# Designing a minibinder against a SlyX family protein

Our target is a SlyX family protein from Planctomycetia.

Target sequence: MDAENLKKTSAVRREDRDPERGTELSASVLDLEKRMRTLEERIAFFEHGTDALNSAEFEMEKRLFRLEQENRRLLEEVRRLREILRDPFNPQLEKPPHY

Starting binder: DARLDELRRFVEASERHLYTHPSPPGALRALLAFLRDNPDASPRERRRALRALRRARRRFRAFARDFRAFVRRRR

Predicted complex (target, then binder):
Amino acid sequence: MDAENLKKTSAVRREDRDPERGTELSASVLDLEKRMRTLEERIAFFEHGTDALNSAEFEMEKRLFRLEQENRRLLEEVRRLREILRDPFNPQLEKPPHY
Amino acid sequence: DARLDELRRFVEASERHLYTHPSPPGALRALLAFLRDNPDASPRERRRALRALRRARRRFRAFARDFRAFVRRRR
């Protein structure tokens, strides 16, 4: 009798103590598990998109490097042309070409 | 329950991370918008923008690694 009463009391105590809390805890766990699954799906989606970006990034970096090289080459050409225009040989331009 | 509180904190921190930091596809869209809106950006400015995309990718991969490690510990 005492053992059965303890079992009934324990079972009744859990139900009496918090039947709504037991339901709320189950709902909270279900909500968190759903949010975890949503996170897993979003992360997998972004991981897939991240892997696809590697070749695009590489190609963009190569193009930027080439543009930077070309820009430096063009700026050096402009500097060279400006030096030609400032050439001290302006006295030579005062002479008819001896050719 | 300590396990439930740990799960709740982890879920909330993970959700906050995804809200706060651009995803790699989102960072790519931001880069493309920058290049569209700034057609005369210098090569240095363009490289800086590309580096932001690389940082977003690196940050996301670290986050994803940590997330999957947590999921494994619970299984």

Every structure and binding outcome we discuss is a computed prediction, and none has been tested by experiment.

## Round 1: P24→Q, R46→F and A64→N

We begin with the starting binder as our parent, the best design so far. Its P24, in helix 2, touches target T50, while R46 and A64, in helix 3, touch target L64 and E47 respectively. Once P24→Q, R46→F and A64→N are made, the predicted interaction is undermined, and we keep the parent.

Q24 only grazes target F46, the binder's F46 meets target M60 and L64, and N64 touches target I43 and hydrogen-bonds to E47. Losing the proline's fit may matter, but we cannot separate the three replacements.

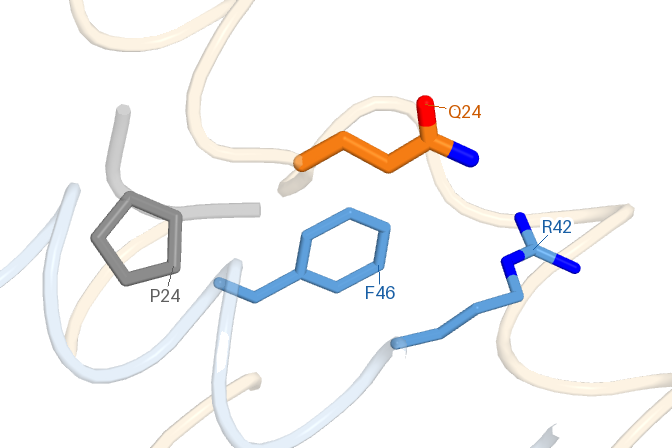
P24→Q near target R42 and F46, with the old binder overlaid on the new pose, the old side chain gray, the new one orange and target residues blue. Only one of the repeated predictions is pictured each time, with dashes for its possible hydrogen bonds; the text follows the consensus of the predictions, so the two can differ.

## Round 2: E15→W, L28→F and R68→N

Binder E15, in helix 1, forms a salt bridge with target R35 and touches L39. Binder L28, in helix 2, rests on target L53, and R68, in helix 3, pairs with target E47. Our calculations indicate that E15→W, L28→F and R68→N together are neutral toward complex formation, so the parent stays.

W15 lies against target T38, L39 and R42, F28 spans target L53, E57 and M60, and N68 hydrogen-bonds to target E47. We have traded salt bridges for packing, and gains may be masking losses.

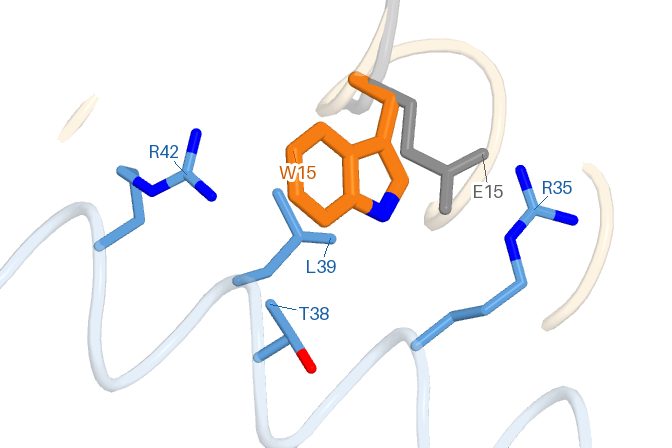
E15→W with target R35, T38, L39 and R42.

## Round 3: L18→Y

Binder L18, in helix 1, sits against target R42 and F46. If L18→Y is made, binding is predicted to be poorer, and we set it aside.

The tyrosine adds target L39, but binder S14 loses that residue and binder F10 loses target M36. Perhaps the larger ring nudges helix 1 out of place.

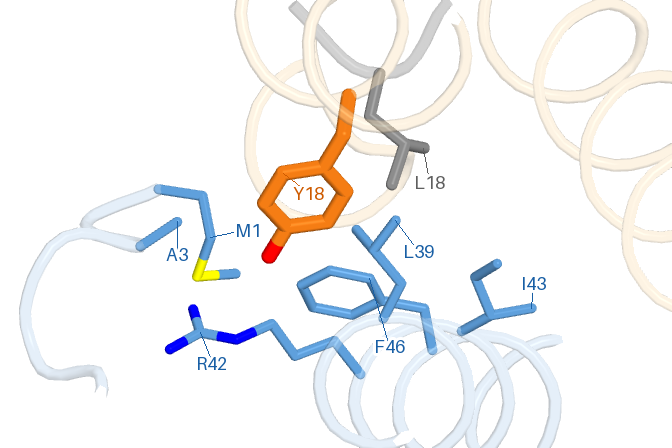
L18→Y with target residues including L39, R42, I43 and F46.

## Round 4: P43→T, L53→Y and R74→Y

Along binder helix 3, P43 touches target E68, L53 touches target E57, and R74 hardly reaches target E33. Making P43→T, L53→Y and R74→Y is expected to favor complex formation, and this becomes our parent.

T43 and Y53 keep the same partners, while Y74 hydrogen-bonds to target E33 and packs against E33 and M36. Nearby, binder V71 gains target M36 and binder R75 pairs with target E40. A better anchored helix end is a tempting explanation, though no replacement is tested alone.

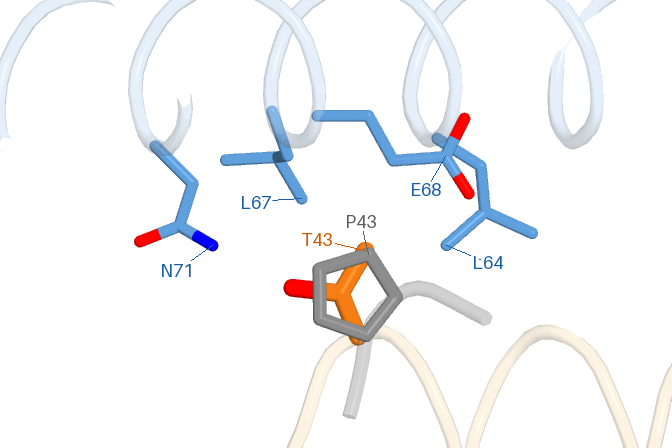
P43→T with target L64, L67, E68 and N71.

## Round 5: E15→Q

We return to binder E15, paired with target R35 and touching L39. Relative to the parent, E15→Q is predicted to bind about the same, and we do not adopt it.

Glutamine still touches target L39 and now hydrogen-bonds to R35. A neutral polar group seems to serve as well as the charge.

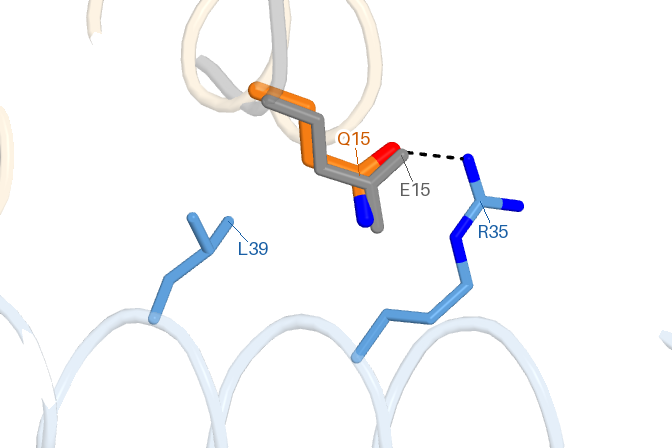
E15→Q with target R35 and L39.

## Round 6: A64→S

Binder A64 lies against target E47. Once A64→S is made, the modelled interaction is preserved, and the parent stands.

Serine offers target E47 a hydrogen bond. That may simply replace a bond to water, leaving little net gain.

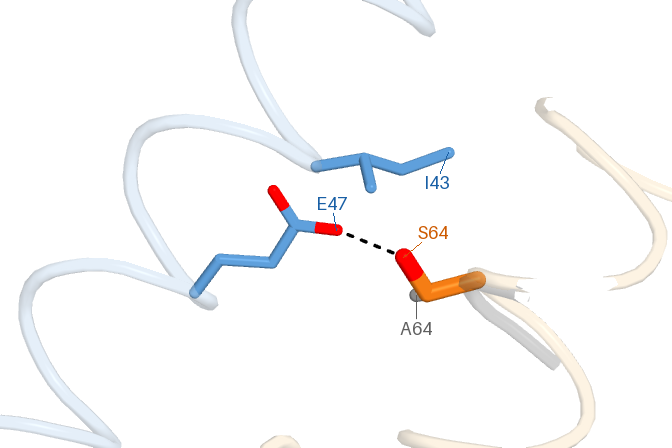
A64→S with target I43 and E47.

## Round 7: L7→M

Binder L7, early in helix 1, rests on target L32. The calculations suggest that L7→M is neutral toward complex formation, so we keep leucine.

Methionine reaches target E33 and M36 as well. Its flexible, nonpolar chain appears to fit, but notice that wider contact need not improve the prediction.

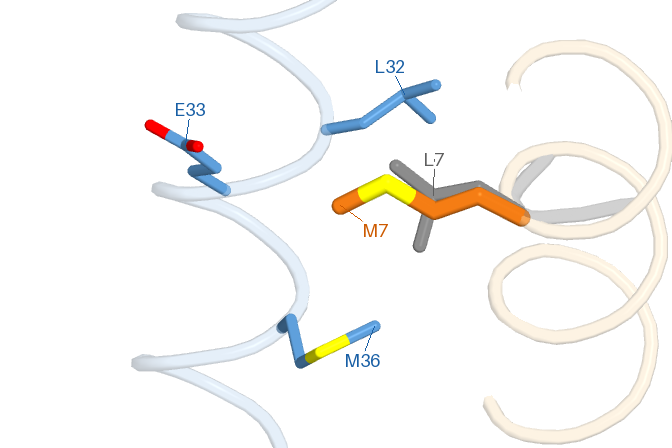
L7→M with target L32, E33 and M36.

## Round 8: R68→F

Binder R68 makes a salt bridge with target E47. If R68→F is made, binding is expected to be comparable, and the parent is unchanged.

The ring settles against target E40, I43 and A44, while binder F67 loses target M36. Either the new packing compensates, or the bridge contributes little.

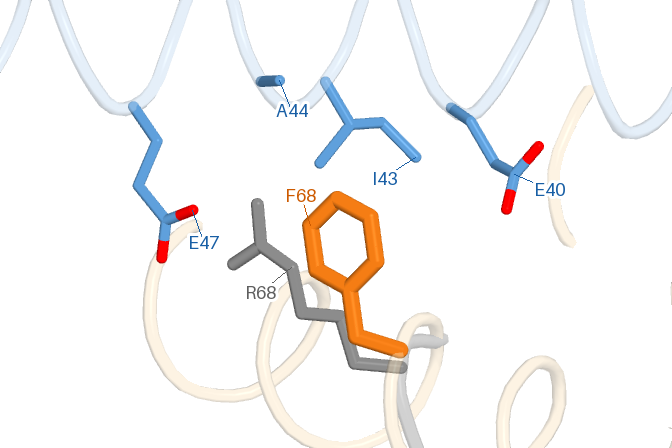
R68→F with target E40, I43, A44 and E47.

## Round 9: R57→K

Midway along helix 3, binder R57 touches target T50 and pairs with E57. R57→K is predicted to favor complex formation, and we carry it forward.

Lysine keeps the same packing and salt bridge, so the contacts do not explain the gain. Its slimmer positive tip may simply fit more easily.

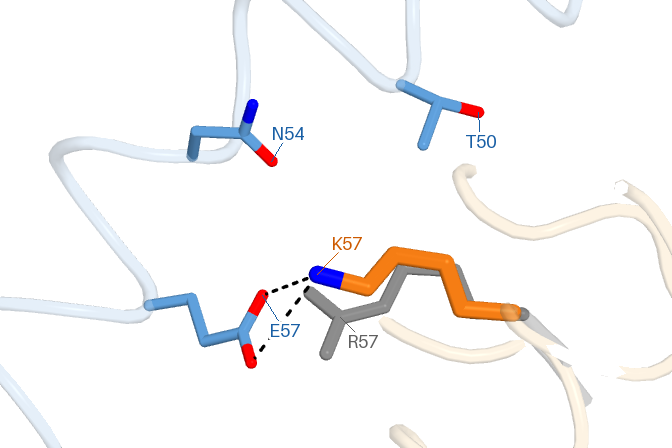
R57→K with target T50, N54 and E57.

## Round 10: E12→D

Binder E12, in helix 1, only brushes target R35. Relative to the parent, E12→D is expected to bind about the same, and we leave it behind.

Aspartate forms a salt bridge with target R35. Binder E15 already pairs with that arginine in the parent, so another acid may add little.

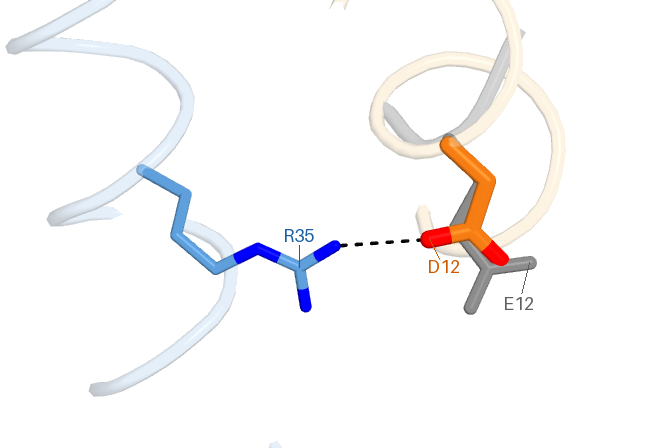
E12→D with target R35.

## Round 11: K57→P

Binder K57 lies against target T50 and pairs with E57. Once K57→P is made, the predicted interaction is weakened, so lysine stays.

Proline makes no lasting target contact, and binder L31 and T43 lose contacts too. It removes the charge and lacks the backbone NH that a helix uses, so the disturbance plausibly spreads.

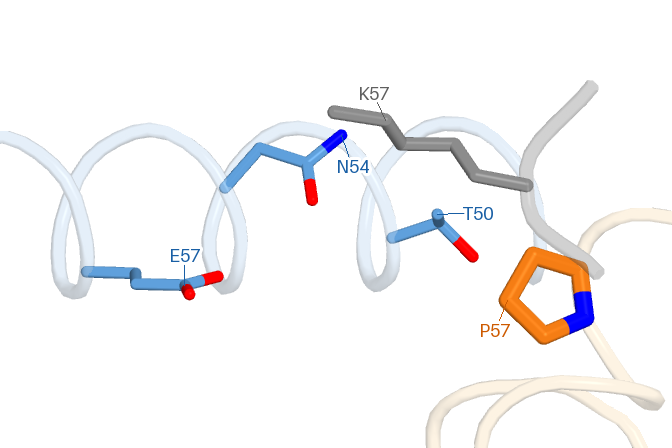
K57→P with target T50, N54 and E57.

## Round 12: L7→Y

We come back to binder L7, on target L32. Our calculations indicate that L7→Y disfavors complex formation, and we keep the parent.

Tyrosine touches target L32 and M36, but binder V71 loses M36 and binder Y74 loses its hydrogen bond to target E33. Unlike flexible methionine, the rigid ring may crowd the end of helix 3.

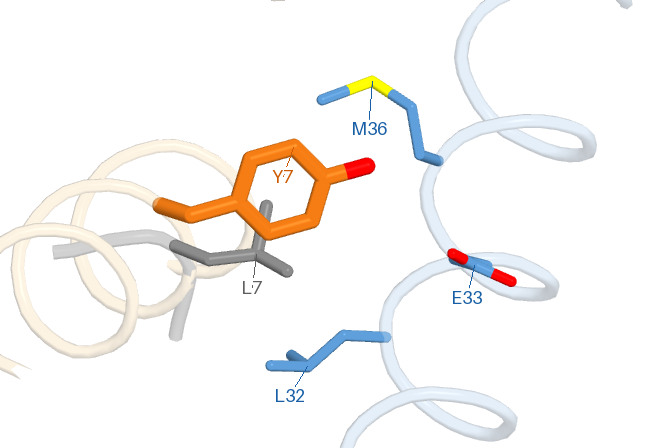
L7→Y with target L32, E33 and M36.

## Round 13: L50→M

Binder L50, in helix 3, packs against target E61. If L50→M is made, binding is expected to be poorer, so we retain leucine.

Methionine keeps target E61 and adds M60, which does not account for the decline. One possibility is that branched leucine holds the local packing more firmly.

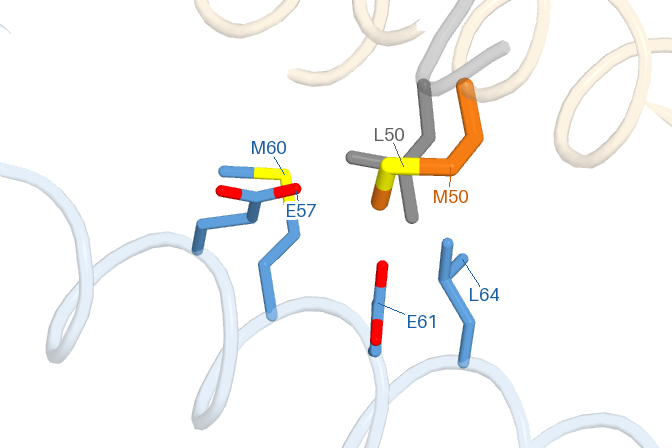
L50→M with target E57, M60, E61 and L64.

## Round 14: R54→A

Binder R54, in helix 3, forms salt bridges with target E57 and E61. R54→A is predicted to disfavor complex formation, and the arginine stays.

Alanine has no persistent target contact, and binder R47 also loses its bridge to target E61. This acidic stretch appears to need a long, positive partner.

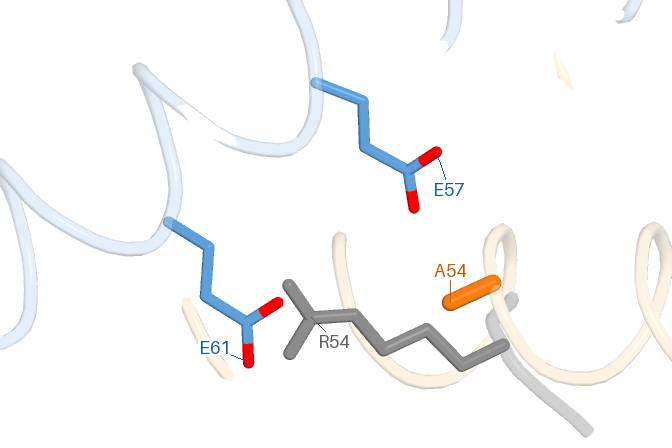
R54→A with target E57 and E61.

## Round 15: L28→F

Binder L28, in helix 2, touches target L53. Relative to the parent, L28→F is predicted to bind better, and it becomes the new parent.

The ring covers target L53, A56, E57 and M60, and binder L35 now reaches M60 too. It seems to fill a largely nonpolar patch that leucine leaves open. In round 2, the accompanying replacements or the earlier parent may have hidden this benefit.

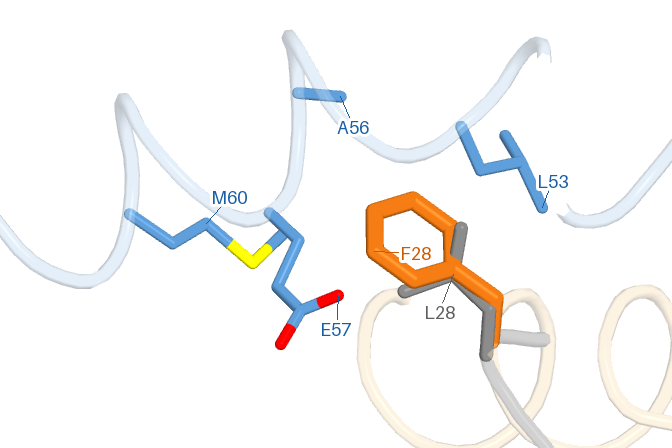
L28→F with target L53, A56, E57 and M60.

## Round 16: R68→E

Binder R68 still pairs with target E47. Once R68→E is made, the modelled interaction holds at the parent's level, and we keep arginine.

The new glutamate sits near target E47, where we would expect repulsion. With phenylalanine also tolerated, we can infer that the original bridge matters little.

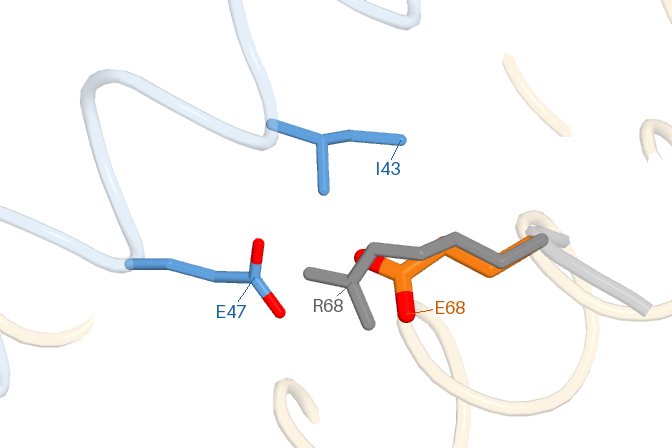
R68→E with target I43 and E47.

## Round 17: P24→S, K57→P and F60→E

Binder P24 and K57 both touch target T50, and K57 pairs with target E57. Binder F60, in helix 3, packs against target I43, F46 and E47. The calculations indicate that P24→S, K57→P and F60→E together strongly disfavor complex formation, so the parent remains.

S24 and E60 both hydrogen-bond to target T50, which P57 scarcely touches. Of the old ring's partners, E60 keeps only target F46. Proline was already unfavorable alone, and a charge on this nonpolar patch may compound the harm, though we cannot apportion it.

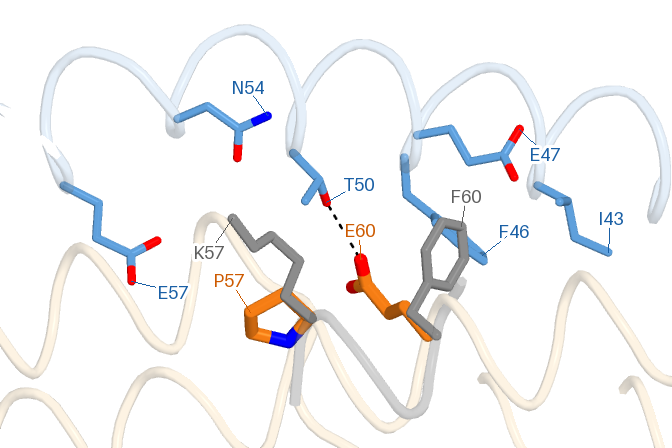
F60→E and K57→P with target I43, F46, E47, T50, N54 and E57.

## Round 18: P24→L, L35→H and R47→Q

In helix 2, binder P24 touches target T50 and L35 touches target M60. Binder R47, in helix 3, pairs with target E61 and E68 and rests on L64. If P24→L, L35→H and R47→Q are made, binding is predicted to be far poorer, and we keep the parent.

L24 still meets target T50, but H35 barely reaches target M60, and Q47 keeps only target L64. Lost salt bridges and looser packing around M60 could both contribute. Every variant lacking P24 fares worse, but always alongside other replacements.

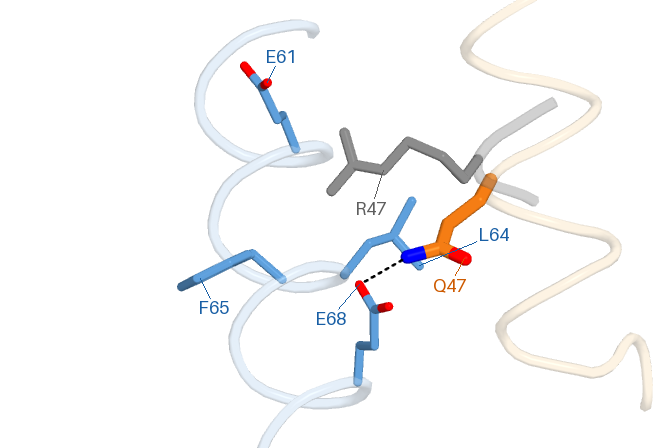
R47→Q with target E61, L64, F65 and E68.

## What this target wants from a binder

Our best design comes from round 15 and carries L28→F, P43→T, L53→Y, R57→K and R74→Y. It is predicted to bind far better than the starting binder, with a confidently modelled interface.

Final binder: DARLDELRRFVEASERHLYTHPSPPGAFRALLAFLRDNPDASTRERRRALRAYRRAKRRFRAFARDFRAFVRRYR

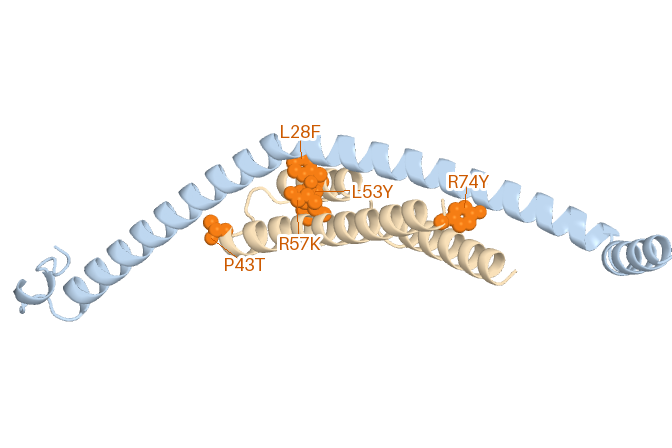
The final complex, with the target pale blue, the binder pale orange and side chains that differ from the start as orange spheres.

The predictions favor nonpolar cover along the target's helix. Binder L7, V11, F67, V71 and Y74 gather around target L32, M36 and L39, while binder L18, F60 and F63 cover the I43 and F46 patch. Further along, an aromatic ring at binder position 28 spans target L53 to M60, supported by the leucines of helix 2. Of these residues, only L7, L18 and F28 are examined through single replacements.

Opposite target E57, E61 and E68, the predictions favor positive side chains: lysine at binder position 57, arginine at 54 and, less certainly, arginine at 47. Binder positions 12, 15, 64 and 68 tolerate the single replacements tried, without benefit.

The calculations argue against tyrosine at binder positions 7 and 18, methionine at 50, alanine at 54 and proline at 57. More tentatively, they favor keeping binder P24, L35 and F60 as they are.